User: The target is a cupin domain-containing protein from Pseudomonadota.

Target sequence: MFGAGAVMAADVPADSQLVQRSADLPAVAGSAEVFTGKVQVQNLSDPLPGMPVTSAYVIFEPGARSFWHTHPVGQTLIIVEGEGRSGVYGEKVSVLRKGDVVVCPKGVKHFHGAAPDQRMVQMTITAFDEQGSNVEWMEEVTDEQYLNTEE

Starting nanobody, numbered sequentially: EVQLVESGGGLVQPGGSLRLSCAASGRPLSQYLMAWFRQAPGQEREFVAGISRTGGYTLYADSVRGRFTNSRDNSKNTLYLQMNSLRAEDTAVYYCAAAYYNDHYNNKQAKFYDYWGQGTLVTVSS

The predicted pose of the binder on its target:
């Protein structure tokens, strides 16, 4: 077995901790099935029994954003870098800055993404329900919806 | 690119057991959310079982819960499905599938898995 936390990462030890070095966590292209524009995802934590939570950095290039979606449990977003957008269907889009926190309750149809002219990095914390679902993806967010900000 | 090859399918009587393997090459399996899907003739692929990158979290379709066990051995770059108490309705081609991203995807839907094996046939018949 080559060391825990390397590219060949092992299972989480029952009696210790798993350290995953940031340099060894790849960022991969987000799916065009669920994102508009250029997006990369860097998985961070994995769920555990009794703690069915994942985390990731999601890196949005300017103008990029998710499709509309809901979460069966909920999601927390923390803006780590740049300027973001987060909107609830039918409402004006919120402008987000570094350090801002979005708490999205279950069932709320929302999207998130970068500003039109600035890259944005967010950290997500998302829980799975008892059936193993953490998201239900919906339709693409139109330019008109995306640009309808609070100013 | 990760490449996936399933093995272990075959003919088994109802009530029997079978163990499927999915060998990965090209990239470490430990980087991927893994799942088993199956497809019976004339049906769409359906989710069977999923397992997190580290193996710490597993989930099952209701039809197989308690009978099937999904596990992984990352040191051997291999995913396993232990199938017990097999029924005629379990007859299908079984596929392993991999996805990198496990945070913004519905992990029970086939369209969100990027890499697929070619499948192994399981037939449950008296």
């Amino acid at each position: 077995m080559f060391g825990a936390g390397a590219v060949m990462a092992a299972d989480v030890p029952a009696d210790s901790q798993l350290v995953q070095r940031s340099a060894d966590l790849p960022a991969v292209a987000g799916s065009a099935e669920v994102f508009t524009g250029k997006v990369q995802v860097q998985n961070l934590s994995d769920p555990l029994p009794g703690m069915p939570v994942t985390s990731a950095y999601v890196i949005f290039e300017p103008g990029a954003r998710s499709f509309w979606h809901t979460h069966p449990v909920g999601q927390t977003l923390i803006i780590v870098e740049g300027e973001g957008r987060s909107g609830v269907y039918g409402e004006k889009v919120s402008v987000l800055r570094k350090g801002d926190v979005v708490v999205c309750p279950k069932g709320v149809k929302h999207f998130h993404g970068a500003a039109p002219d600035q890259r944005m990095v967010q950290m997500t914390i998302t829980a799975f329900d008892e059936q193993g679902s953490n998201v239900e993806w919906m339709e693409e967010v139109t330019d008109e919806q995306y640009l309808n900000t609070e100013e | 690119e990760v490449q996936l090859v399933e093995s272990g399918g075959g003919l088994v009587q109802p009530g029997g057991s079978l163990r499927l393997s999915c060998a990965a090459s090209g990239r470490p399996l430990s980087q991927y959310l893994m799942a088993w899907f199956r497809q019976a003739p004339g049906q769409e692929r359906e989710f069977v079982a999923g397992i997190s990158r580290t193996g710490g979290y597993t989930l099952y379709a209701d039809s197989v819960r308690g009978r099937f066990t999904n596990s992984r051995d990352n040191s051997k770059n291999t995913l396993y499905l232990q199938m017990n108490s097999l029924r005629a309705e379990d007859t299908a081609v079984y596929y392993c599938a991999a996805a990198y991203y496990n945070d913004h995807y519905n992990n029970k839907q086939a369209k969100f898995y990027d890499y697929w094996g070619q499948g192994t046939l399981v037939t449950v018949s008296s």

Reply: All structures and binding effects discussed here come from computation, not measurement.

User: Binder D103 hydrogen-bonds to target T54, T124 and N134, and binder H104 lies against target W137. Do D103T and H104W improve the fit?

Reply: No, predicted binding is about unchanged. T103's backbone bonds to target W137, and W104 rests on target E33. These contacts may simply replace those lost, so the start remains the best design so far.

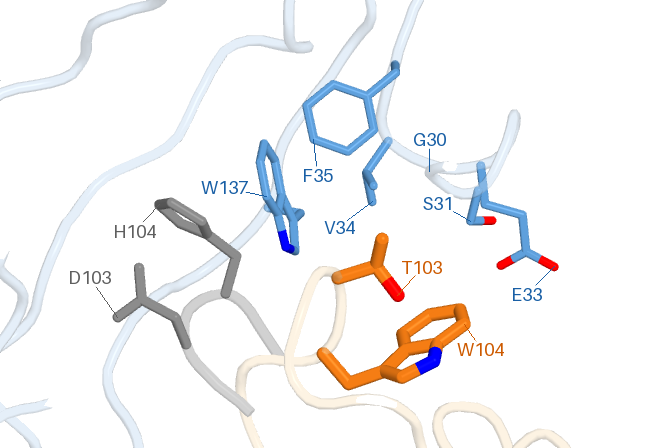
D103T and H104W near target E33 and W137, with old side chains gray, new ones orange and target residues blue. Only one of the repeated predictions is pictured each time, with dashes for its possible hydrogen bonds; only those that persist from model to model count as bonds in the text.

User: Binder T54 touches target V12 and bonds to D46, while binder L59 touches target G132. Do T54R and L59V disrupt association?

Reply: No, modelled association is essentially unaffected. R54 reaches target L18 and Q20 and forms a salt bridge with D46, and V59 touches target Q131 and G132. The cost of stripping water from the charges may offset the gain.

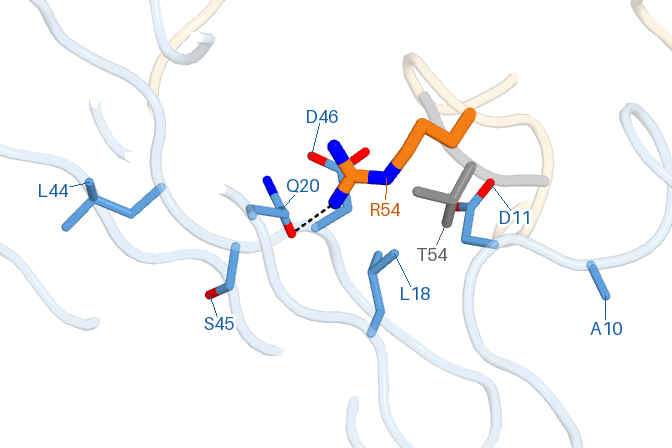
T54R near target L18, Q20 and D46.

User: Binder Y57 lies against target P47, P52 and F128, and binder N107 bonds to target G132's backbone. After Y57R and N107T, how well does it bind?

Reply: Probably about as well as before. R57 keeps only target P47, and T107 has no steady partner, suggesting that the lost contacts contribute little.

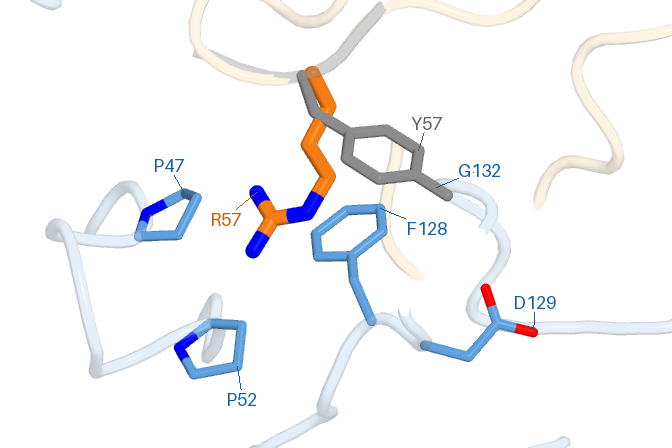
Y57R near target P47, P52 and F128.

User: With Y57V and D103N, which alter that same tyrosine and the aspartate bonded to target T54 and T124, is the binder less sticky?

Reply: No, it is predicted to be about equally sticky. V57 retains target P47, while N103 retains target A56 and T124. Neither the ring nor the charge seems essential.

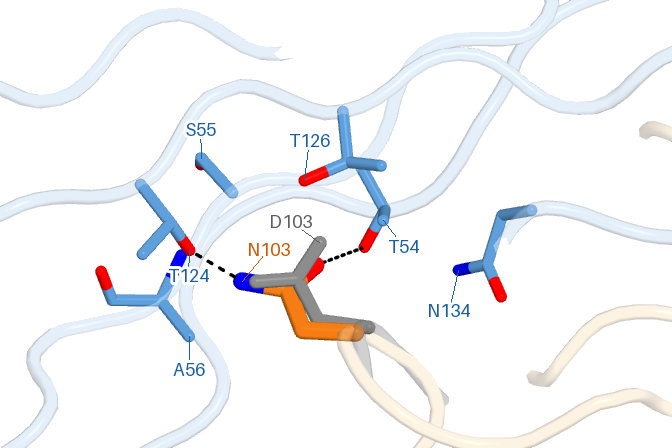
D103N near target T54, A56 and T124.

User: Binder S30 grazes target M8 and A9, binder G56 grazes target P47 to P49, and binder Y100 contacts target P26, V28 and N43. Do S30D, G56E and Y100E improve complementarity?

Reply: No, predicted binding worsens, and no reliable pose emerges. Three new negative charges near largely nonpolar surfaces may be costly, as may losing the tyrosine ring, but the effects cannot be separated.

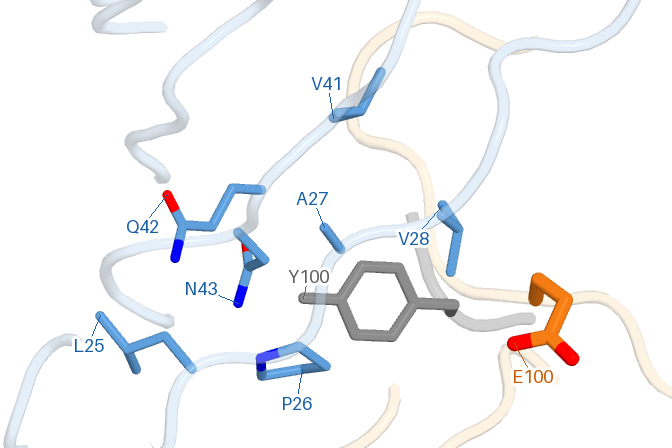
Y100E near target P26, V28 and N43.

User: Binder G55 has no steady contact, N102 bonds to target D46 and N134, and binder Y105 touches target S31. Do G55S, N102R and Y105F disrupt association?

Reply: No, computed association hardly changes. S55 bonds to target P47's backbone, R102 forms a salt bridge with target D46, and F105 meets target F128 and N134. Lost packing on target D46 and V34 elsewhere may cancel these gains.

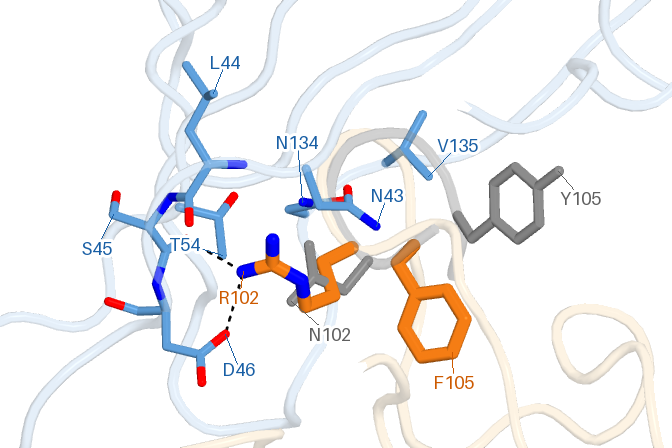
N102R and Y105F near target N43, D46 and N134.

User: Binder P28 has no steady partner, while R53 forms a salt bridge with target D46 and bonds to L44's backbone. How does it bind after P28A and R53K?

Reply: Probably much as before. A28 stays uninvolved. K53 loses both interactions but keeps its packing and backbone bond with target D46, which may be enough.

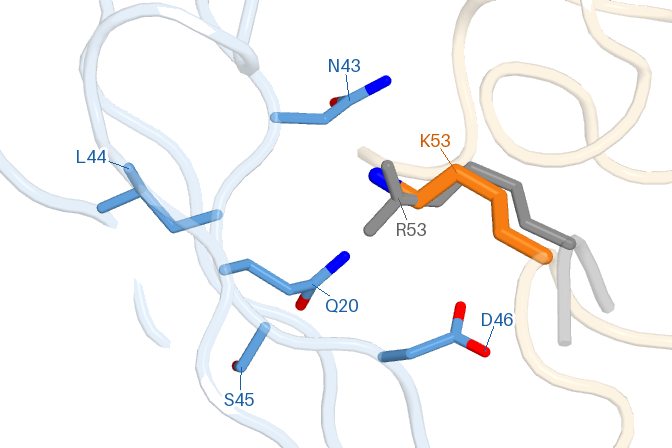
R53K near target L44 and D46.

User: Binder T54 contacts target V12 and D46, and binder N107 bonds to target G132. Do T54F and N107V make it less sticky?

Reply: No, it is predicted to become stickier, making this the best design so far. F54 lies against target A9, L18, Q20 and D46, keeping its backbone bond to D46. V107 rests on target G132 and pairs with its backbone. Burying nonpolar surface while preserving backbone bonds plausibly helps, though neither edit is isolated.

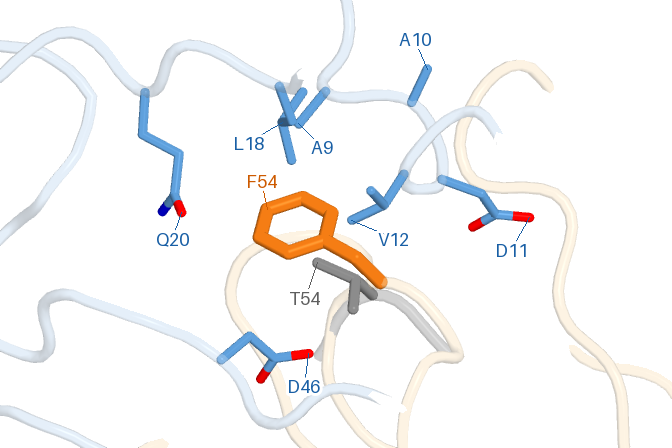
T54F near target A9, L18, Q20 and D46.

User: In that design, binder D103 bonds to target T124 and N134, and binder N106 touches target S133. Do D103A and N106H improve the fit?

Reply: No, predicted binding stays about level, so neither is kept. A103 only brushes the target, while H106 bonds to target S133 and V135, perhaps compensating.

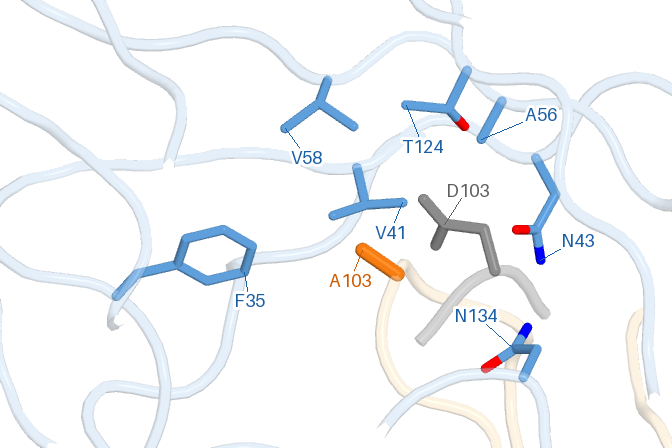
D103A near target F35, T124 and N134.

User: Does pairing D103A with H104G, removing the aspartate bonded to target T124 and the histidine against target W137, disrupt association?

Reply: No, modelled association is promoted, and this becomes the best design so far. A103 now rests on target W137, G104 barely reaches the target, and binder Y57 regains target F128. Glycine may let the loop settle with alanine against the tryptophan. D103A brought no gain alongside N106H, so its neighbor seems to matter.

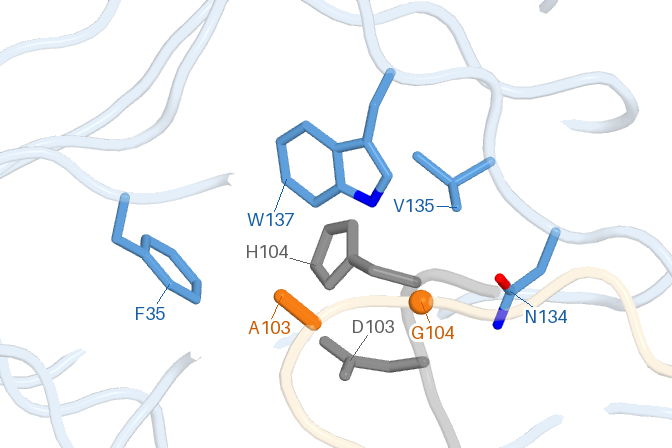
D103A and H104G near target F35 and W137.

User: Binder R53 holds target D46 and the backbones of L44 and S45, while binder L59 skims target E130 to G132. How does it bind after R53H and L59E?

Reply: Probably far less well, with no dependable pose. Histidine is shorter and mostly neutral, so it may suit target D46 less than arginine or lysine, and E59 may repel target E130. Either could be responsible.

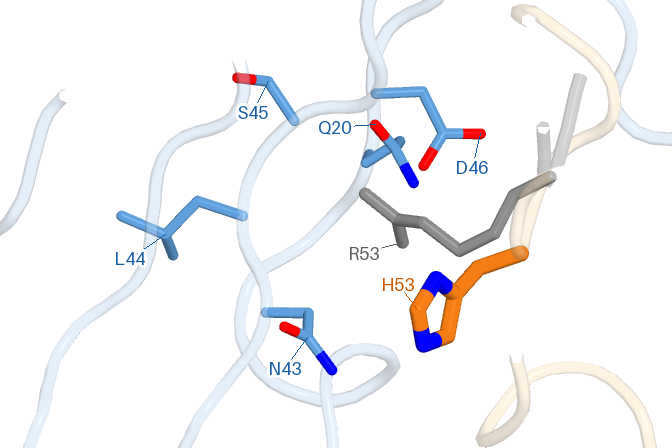
R53H near target L44, S45 and D46.

User: Binder S52 contacts target D46 and P47, F54 covers the patch around target L18, and binder F112 touches target W137. With S52G, F54Y and F112Y, is it less sticky?

Reply: No, expected stickiness is about the same. G52 gives up its bond to target D46, Y54 adds bonds to target D11 and Q20, and Y112 stays on target W137. Gains and losses may balance.

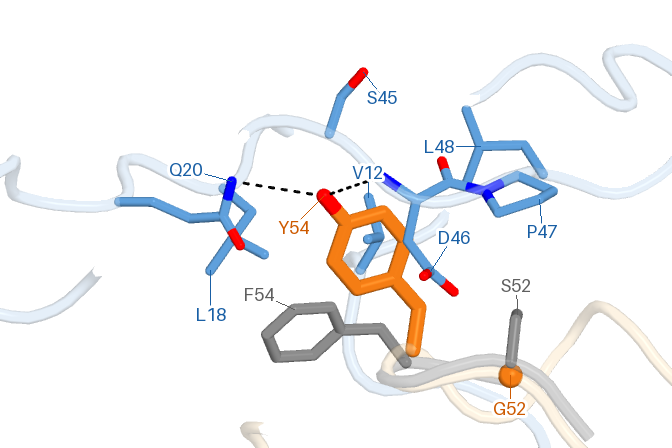
F54Y and S52G near target L18, Q20 and D46.

User: Binder Y101 lies against target N43, and binder Q109 has no steady contact. Do Y101F and Q109E improve complementarity?

Reply: No, predicted binding barely moves. F101 still meets target N43 and E109 stays uninvolved, so the hydroxyl appears dispensable here.

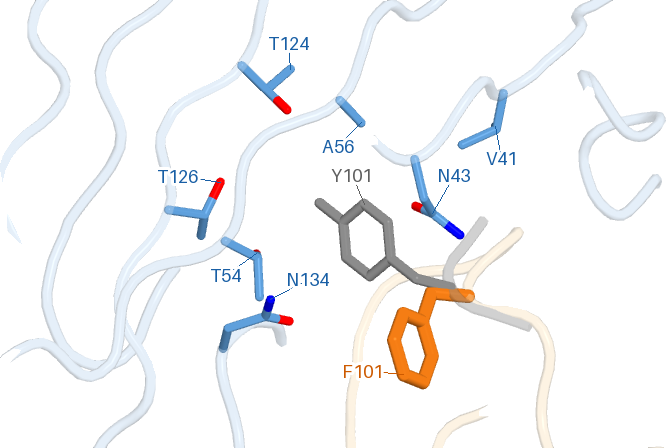
Y101F near target V41 and N43.

User: Binder T58 and A99 lack steady contacts, and N106 touches target S133. Do T58I, A99G and N106H disrupt association?

Reply: No, computed association is promoted, and these edits join the best design so far. H106 rests on target V135, and binder N102 gains a backbone pairing with target S31. I58 and G99 still have no steady partners, so any effect is probably through loop shape. N106H appeared earlier without a gain, and the contacts don't settle which edit matters.

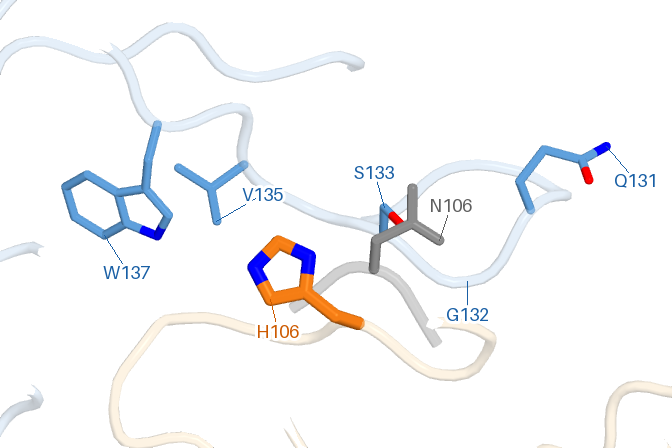
N106H near target S133 and V135.

User: Binder V107 pairs with target G132, and binder K108 bonds to target Q131. How does it bind after V107N and K108F?

Reply: Probably much less well. Neither new residue holds the target, the pose shifts, and binder N102 and A103 lose their bonds to target A29, S31 and W137. This stretch may anchor the CDR3 loop. The start accommodates N107, which casts suspicion on K108F without isolating it.

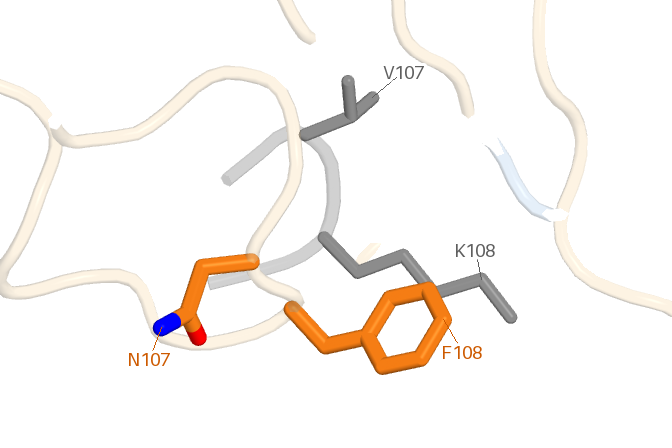
V107N and K108F, with the old binder laid onto the new pose.

User: Binder F54 touches target D11, L18, Q20 and D46, and binder N102 bonds to target A29 and S31. Do F54R and N102S make it less sticky?

Reply: No, predicted stickiness is similar, so neither is kept. R54 preserves most of the packing, perhaps through its long carbon chain, while S102 touches target V41.

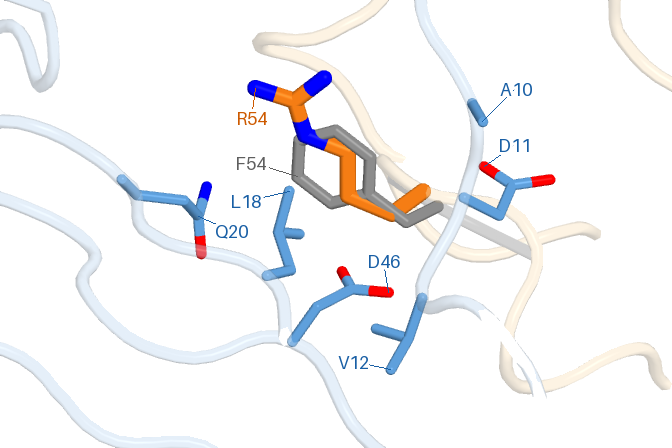
F54R near target D11, L18 and D46.

User: Which design is best overall, and what does this target want?

Reply: The best carries T54F, T58I, A99G, D103A, H104G, N106H and N107V. It has a confidently modelled interface and is predicted to bind far better than the start.

Final sequence: EVQLVESGGGLVQPGGSLRLSCAASGRPLSQYLMAWFRQAPGQEREFVAGISRFGGYILYADSVRGRFTNSRDNSKNTLYLQMNSLRAEDTAVYYCAAGYYNAGYHVKQAKFYDYWGQGTLVTVSS

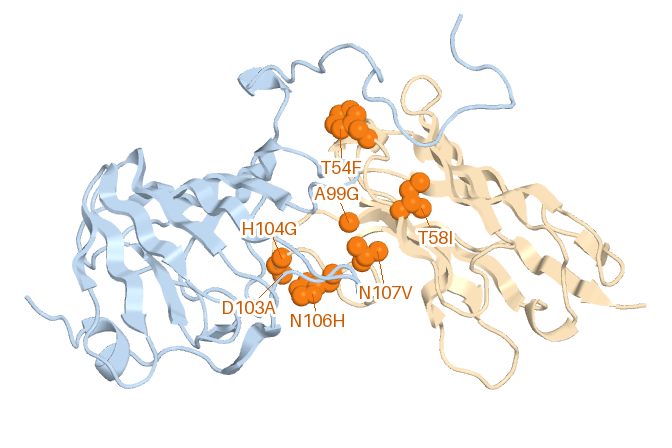
The final complex, with the target pale blue, the binder pale orange and changed side chains as orange spheres.

Reply: In CDR2, the predictions favor surrounding target D46 with binder residues 52 to 54. Position 53 suits a long, positive side chain, either arginine or lysine. Position 54 suits a large one reaching target L18: phenylalanine is retained, with tyrosine and arginine comparable in their combinations.

In CDR3, they favor binder Y100's ring against target P26 and V28, and small residues at 103 and 104 beside target W137. Binder Y105, H106, V107 and K108 follow target Q131 to V135, combining packing with backbone bonds and a polar contact from the lysine. Binder positions 57 and 102 tolerate varied side chains.

The predictions disfavor the acidic trio at binder 30, 56 and 100, R53H with L59E, and V107N with K108F, though each warning applies to the combination. Extra salt bridges to target D46 bring no predicted gain in the designs that add them.